# Side-Chain Requirements of a Minibinder Against RsfS

The target is the ribosomal silencing factor RsfS from an unclassified member of the Chloroflexota. The site combines strand residues, a helical segment and neighbouring loops, and the binder is a helical protein of 71 residues. All complexes described here are models, and the binding outcomes are predictions drawn from them rather than measurements.

Target sequence: MTSIATRRGGRIDDDRPNPRPEDSPNVTEPVPAAVGAPRRDGLPKRKSRAPARELSPLALARAVVELAEDKKAADIVLLDLTGLTTLADHFVICSGGSERQLAAIADGIVEGLRTQGVRPIGREGAPASHWVLIDFGSVIAHVFTPPERDFYQLERHWGEAKTILRVQ

Starting binder sequence: MPPEELIEALEQARAAKSLAERTYIISILRFFRKFDPPFPPYRDAIERVAAALERGSKDDIEELIRLARER

A model of the two together, with the target as the first chain:
């Protein structure tokens, strides 16, 4: 079972949690591409595969954005998480209007990066669960339907993260 | 954010197995830290639990639950 479901209070059920702290708008900060770039010196190789040409975390994240755009994903946001967490250097968060479009976006990202020698470490969720998570190590892509995106509010919860770009 | 919502998130963290579950819970912990008034032992414990979850560890969850219940 590959469900992106959260559980309440240790109970065994598939209900999503209902914490919706606020209904605030996104914090949008324009970030020039040259500013805020993560340091590359001395950083160990992340979870990428060794024989392929290594993309920087930001270059990988931008490729994810372009591939999501190619599949008509809506509301694409690229967040800079460096210095905030070790989960990833970037999140890419975007929306698809239907389960079919979620599948097309997720598959488009995976296949497009595969032609560049980059493969995901893991993939969680499914279009039927309205949230697909694709883990590339330094970058995690989150593909939601809009209602599910509004429920989880990852952008809001990571409000300390700089928004590197936003594509409407 | 009331302590009850934090305790519920921490209990979900106890059971969390997937990256998606850990990501969501870490995001709640960081949100709660940002918008709650600071209390240094509480804030430090939130950061320790978030860092542990990033490593796939459940360290310090019980301590943070205890601190949250005392408030």
């Amino acid at each position: 079972m590959t469900s992106i479901a959260t559980r309440r209070g240790g109970r065994i059920d598939d209900d999503r949690p209902n914490p919706r702290p606020e209904d605030s708008p996104n914090v949008t900060e324009p970030v020039p591409a040259a500013v805020g770039a993560p340091r590359r010196d001395g950083l160990p190789k992340r979870k990428s595969r060794a024989p392929a040409r290594e993309l920087s975390p930001l270059a990988l994240a931008r490729a994810v954005v372009e591939l999501a755009e190619d599949k008509k994903a809506a509301d694409i946001v690229l967040l800079d998480l460096t210095g905030l967490t070790t989960l990833a250097d970037h999140f890419v968060i975007c929306s698809g209007g239907s389960e079919r479009q979620l599948a097309a976006i997720a598959d488009g990202i995976v296949e497009g990066l595969r032609t560049q020698g980059v493969r995901p470490i893991g993939r969680e969720g499914a279009p039927a669960s309205h949230w697909v998570l694709i883990d590339f190590g330094s970058v995690i892509a989150h593909v939601f339907t809009p209602p599910e995106r509004d429920f989880y509010q990852l952008e809001r919860h990571w409000g300390e993260a700089k928004t590197i770009l936003r594509v409407q | 954010m009331p302590p009850e919502e934090l305790i519920e998130a921490l209990e979900q963290a106890r059971a969390a197995k997937s990256l998606a579950e850990r990501t969501y819970i870490i995001s709640i912990l960081r949100f709660f830290r940002k918008f709650d008034p600071p209390f240094p032992p509480y804030r430090d414990a939130i950061e320790r639990v978030a860092a542990a979850l990033e490593r796939g560890s459940k360290d310090d969850i019980e301590e943070l639950i205890r601190l949250a219940r005392e408030r």

Each step makes one substitution in the current lead, the best design so far, and is judged against it.

## The second helix and the loop that follows

The first step, L19I, alters a binder leucine that rests against target Leu133, Asp135 and Ile140 and hydrogen-bonds through its backbone to Glu124. The substitution is predicted to be deleterious. No reliable bound arrangement emerges, perhaps because isoleucine branches closer to the backbone and fits less well.

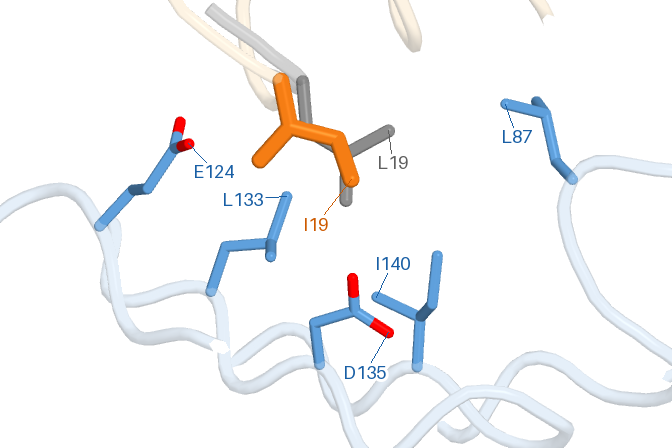
L19I near target Glu124, Leu133, Asp135 and Ile140, with the old side chain gray, the new one orange and target residues blue. Dashes in these pictures mark polar contacts in a single prediction; the description keeps to bonds found in a majority of the models.

F31D replaces a loop phenylalanine lying against target Arg156 and His157. Predicted affinity rises, and this design becomes the current lead. Asp31 hydrogen-bonds to His157, while binder Ser27 loses its own bond to that residue as the binder repositions. A polar partner seems to suit this histidine better than an aromatic ring.

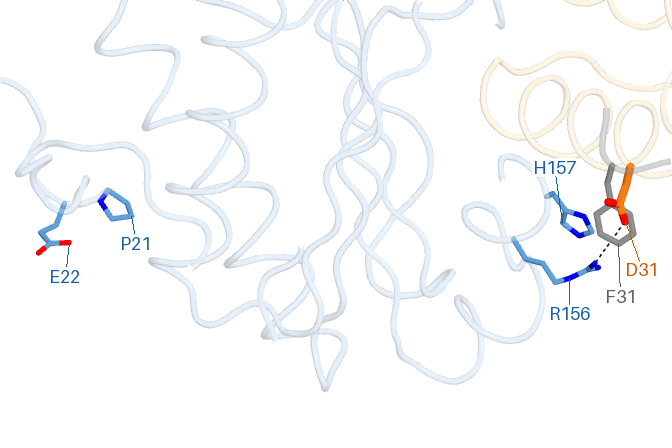
F31D beside target Arg156 and His157.

L19R returns to the leucine that contacts target Leu133, Asp135 and Ile140. It is predicted to impair binding severely. Again the complex cannot be modelled with confidence. Despite the nearby acidic residues, the position appears to need the shape and nonpolar character of leucine.

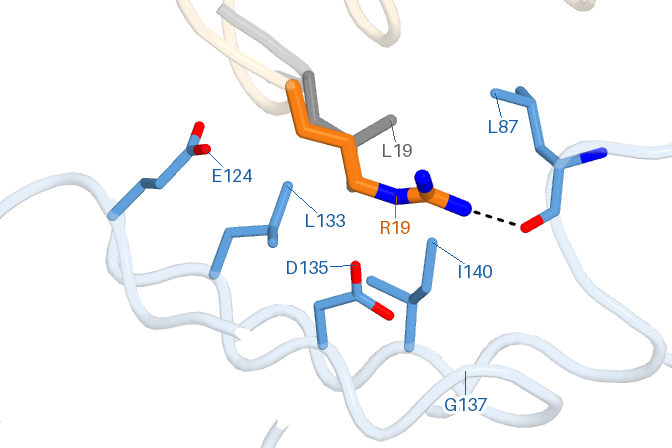
L19R among target Glu124, Leu133, Asp135 and Ile140.

K34N shortens a loop lysine that only grazes target His157 and Glu160. The predicted effect is neutral, and the lead is unchanged. Asn34 keeps a marginal contact with Glu160, and a repositioning brings binder Asp31 against His157.

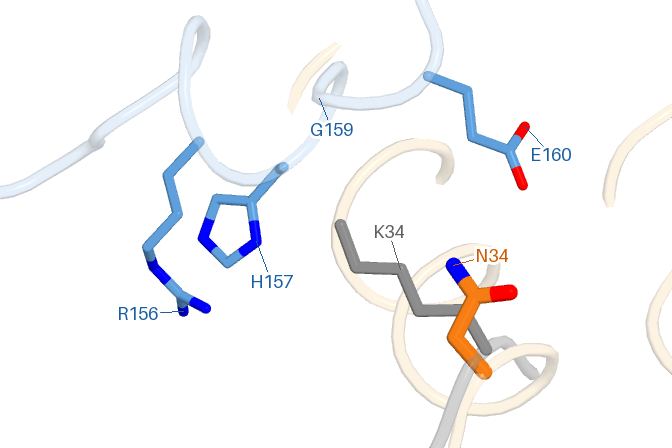
K34N near target His157 and Glu160.

K34T puts threonine in place of the same loosely engaged lysine. Predicted affinity holds level, so Lys34 stays. Thr34 also just brushes target Glu160, suggesting that this position is too peripheral for its charge to matter much.

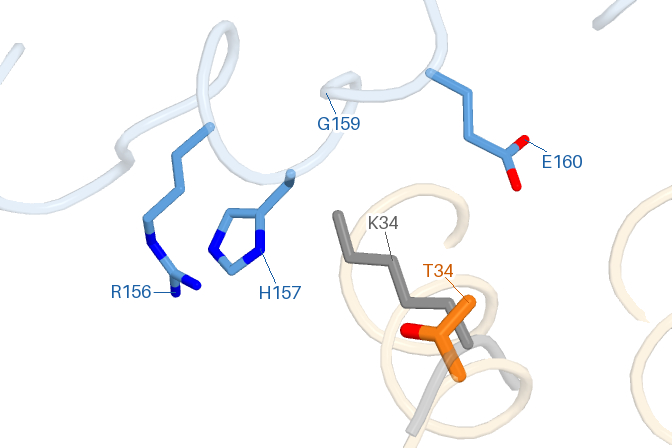
K34T near target His157 and Glu160.

## The target's strands and threonine loop

A20Q lengthens an alanine in the second helix that touches target Trp131 and makes a backbone hydrogen bond to Glu124. The substitution is predicted to be beneficial and is carried forward. Gln20 retains that bond, lies against Glu124, Trp131 and Leu133, and adds a hydrogen bond to the Trp131 backbone. In the adjusted complex, binder Ser27 bonds to target Trp158 and binder Asp31 settles against His157. Glutamine probably fills space that alanine leaves empty, with its amide reaching an available backbone partner.

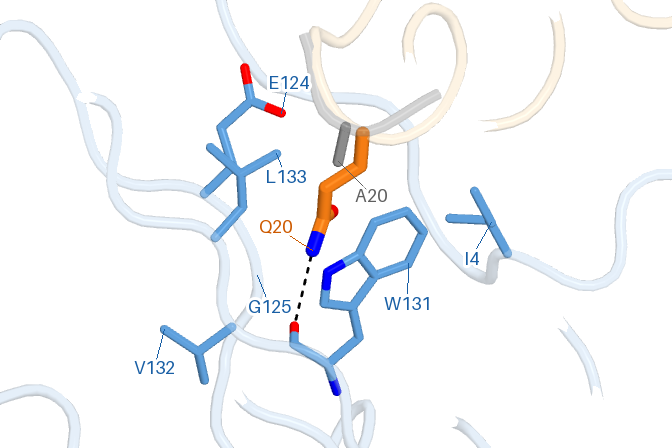
A20Q with target Glu124, Trp131 and Leu133, the old binder overlaid on the new pose.

In the third helix, E54L replaces a glutamate that hydrogen-bonds to target Thr85 and Thr86. Predicted affinity falls sharply. Leu54 contacts Thr86 and Leu87 but cannot form those bonds, and binder Asp31 loses its close fit with His157. Nonpolar contact appears to be a poor exchange for polar anchoring here.

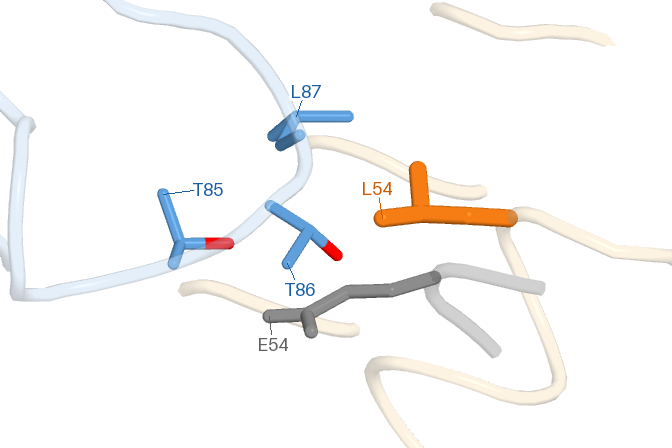
E54L opposite target Thr85, Thr86 and Leu87.

S18R changes the serine just before the second helix, which makes only glancing contact with target Glu124. The result is predicted to be strongly deleterious. Arg18 lies against Glu124 without forming a salt bridge, and the binder moves. Its bulk may disturb the neighbouring contacts of positions 19 and 20.

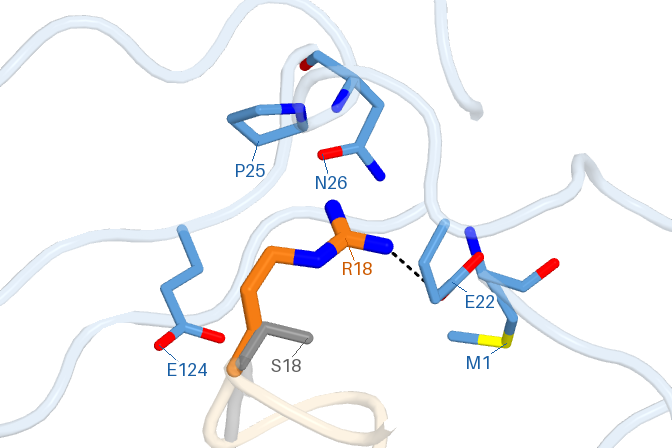
S18R near target Glu124, the old binder overlaid on the new pose.

S18D places an acid at that serine, on the fringe of target Glu124. This is predicted to impair binding, and Ser18 remains. Asp18 gains a salt bridge to target Arg7 but sits close to the like-charged Glu124. The binder picks up contacts with target Ile4 and Ala5 while losing the bond from its Ser27 to Trp158. Since both charges fare poorly, a small neutral residue seems preferable.

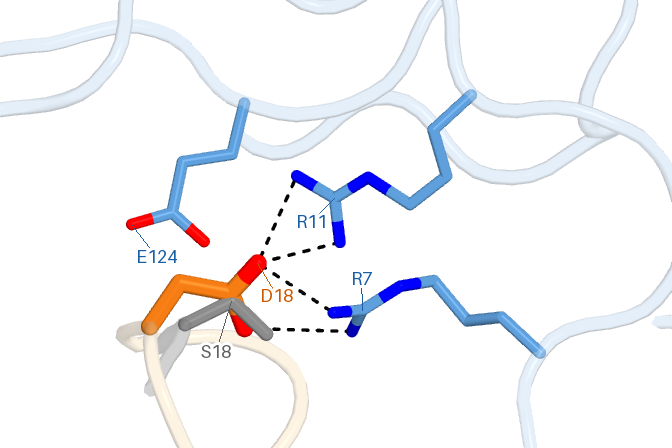
S18D with target Arg7 and Glu124, the old binder overlaid on the new pose.

## The helical face and its surroundings

R22Q removes the charge from a second-helix arginine that has no persistent contact with the target. Predicted affinity falls. Gln22 makes no stable contact either, and although the binder moves, the contacts do not explain the loss.

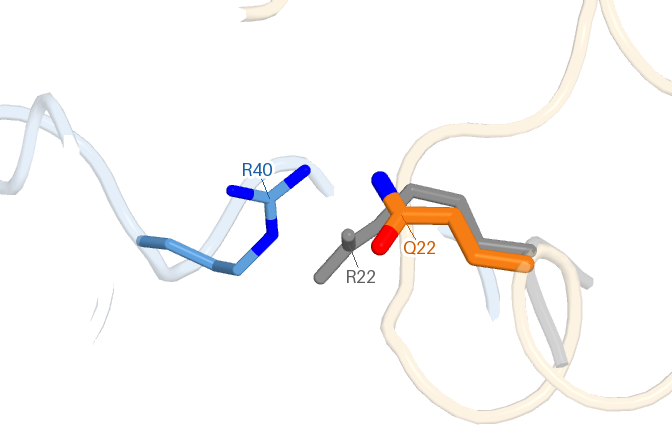
R22Q with target Arg40, the old binder overlaid on the new pose.

D31L exchanges the aspartate that touches and hydrogen-bonds to target His157 for a nonpolar residue of similar size. The model predicts a deleterious effect. Leu31 keeps the contact without the bond, and binder Ser27 switches its hydrogen bond from Trp158 to His157. Aspartate thus outperforms both phenylalanine and leucine, plausibly because it can bond to the histidine.

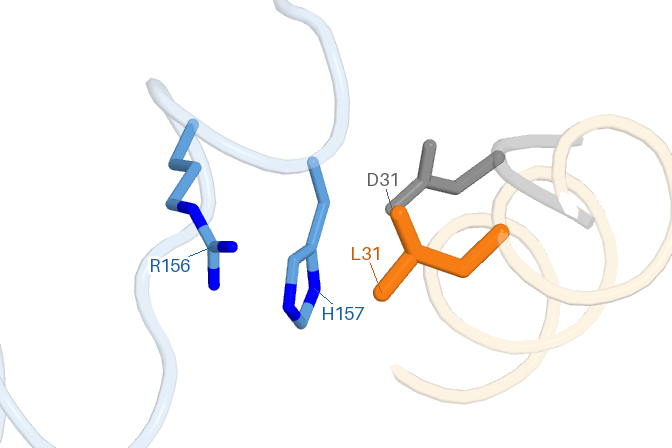
D31L beside target Arg156 and His157.

R30Y replaces an arginine that lies against target Trp158. The substitution is predicted to be neutral and is not adopted. Tyr30 touches both Trp158 and Thr85, and binder Arg33 gains a hydrogen bond to the target Leu84 backbone. Either large side chain can apparently cover the tryptophan.

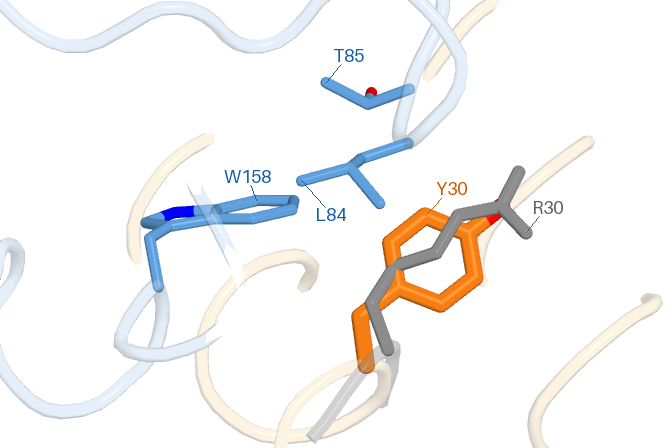
R30Y with target Leu84, Thr85 and Trp158.

Y24L alters a binder tyrosine resting on target Tyr152. It is predicted to impair binding. Leu24 keeps that contact and also reaches Trp131 as the binder repositions, so the contacts offer no clear reason for the decline.

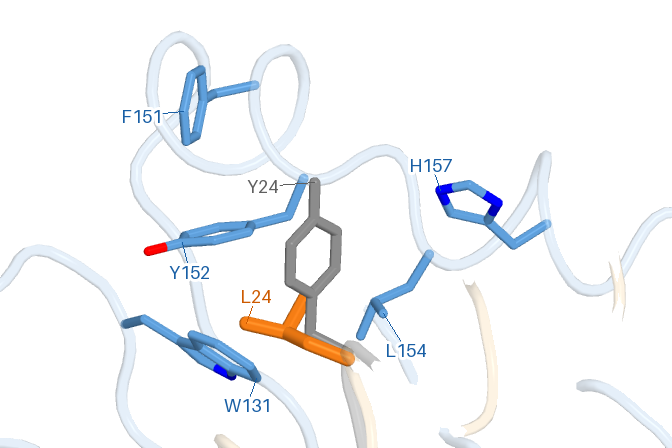
Y24L near target Trp131 and Tyr152.

R55S truncates a third-helix arginine with no lasting target contact. Predicted affinity drops. Ser55 is likewise unengaged, but in the shifted complex binder Leu19 gains contact with target Ile140 and binder Ser27 loses its bond to Trp158. The effect is presumably indirect.

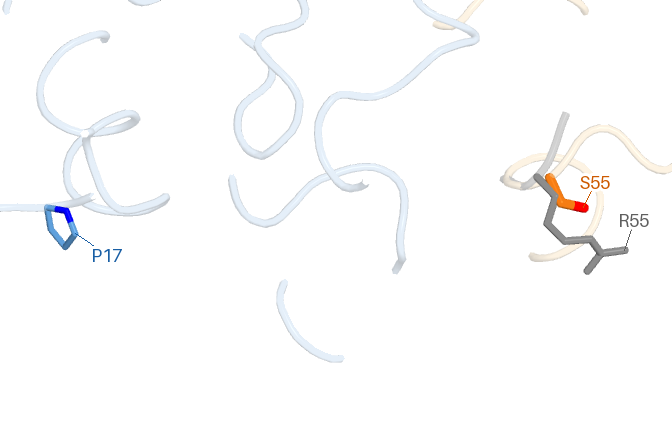
R55S with target Pro17.

T23V swaps a hydroxyl for a methyl group on a threonine that sits against target Leu87 and Phe91. The substitution is predicted to improve binding and joins the current lead. Val23 keeps both partners as the binder resettles. With nearly the same shape, it probably spares the cost of burying a hydroxyl against nonpolar side chains.

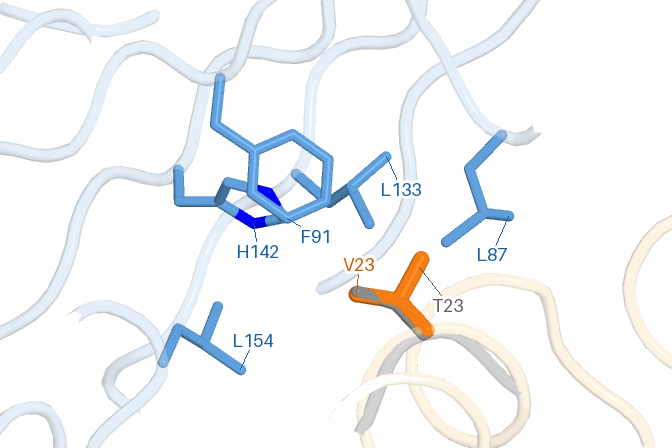
T23V against target Leu87 and Phe91.

Y24N revisits the tyrosine that contacts target Tyr152, this time with a small polar residue. Predicted affinity is essentially unchanged, and Tyr24 is kept. Asn24 still touches Tyr152. An aromatic ring therefore seems dispensable, though it is unclear why asparagine is tolerated and leucine is not.

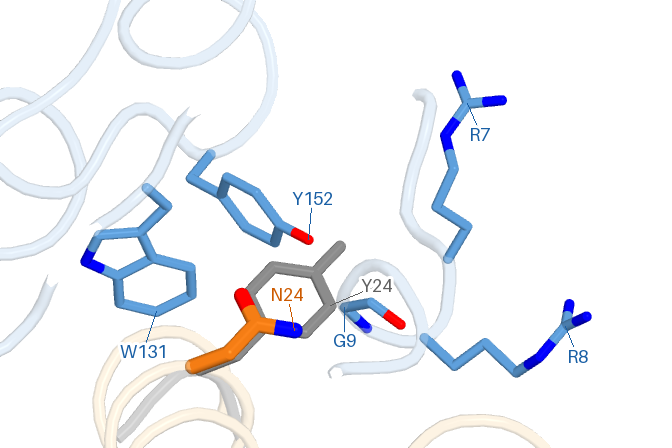
Y24N near target Trp131 and Tyr152, the old binder overlaid on the new pose.

I28V trims an isoleucine that now lies against target His157. The predicted outcome is neutral, leaving the lead as it is. Val28 preserves the contact, while binder Ile26 slips away from Trp158. The extra carbon of isoleucine appears to contribute little.

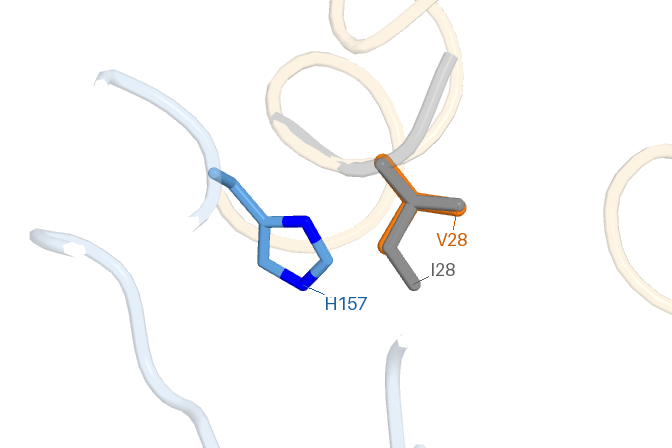
I28V beside target His157.

A9V enlarges a first-helix alanine that does not consistently touch the target. Predicted affinity rises, and the substitution is retained. Val9 also stays out of regular contact, although the binder's placement changes. An effect on the binder's own packing is possible, but the interface contacts do not account for the gain.

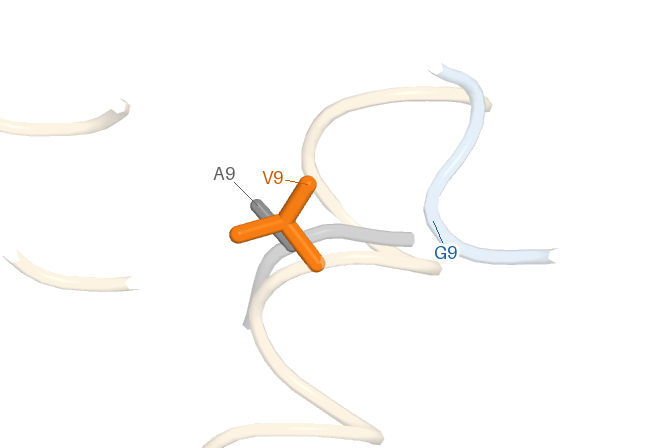
A9V with target Gly9, the old binder overlaid on the new pose.

## What the site favors

The best design carries A9V, A20Q, T23V and F31D. It is predicted to bind far better than the starting design, and its interface is modelled with confidence.

Final binder sequence: MPPEELIEVLEQARAAKSLQERVYIISILRDFRKFDPPFPPYRDAIERVAAALERGSKDDIEELIRLARER

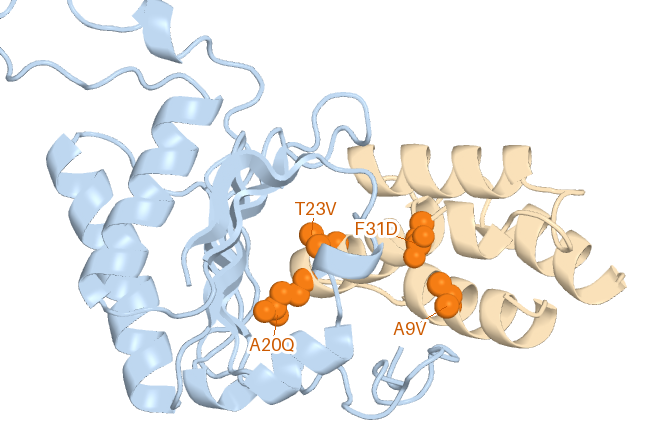
The final complex, with the target pale blue, the binder pale orange and the side chains that differ from the start shown as orange spheres.

The predictions favor a second helix that matches nonpolar side chains to nonpolar target surface: leucine at position 19 against Leu133, and valine at 23 against Leu87 and Phe91. Polar residues are favored where they find hydrogen-bond partners, namely glutamine at 20 for the Trp131 backbone, aspartate at 31 for His157, and glutamate at 54 for Thr85. Binder Ile26, Ser27 and Arg30 complete the contact around target Trp158. Positions 28, 30 and 34 accept the alternatives tried, without predicted gain.

The predictions argue against isoleucine or arginine at 19, either charge at 18, leucine at 24, and nonpolar residues at 31 or 54. They also favor valine at 9 and keeping Arg22 and Arg55, so residues without steady target contacts should not be assumed free to change.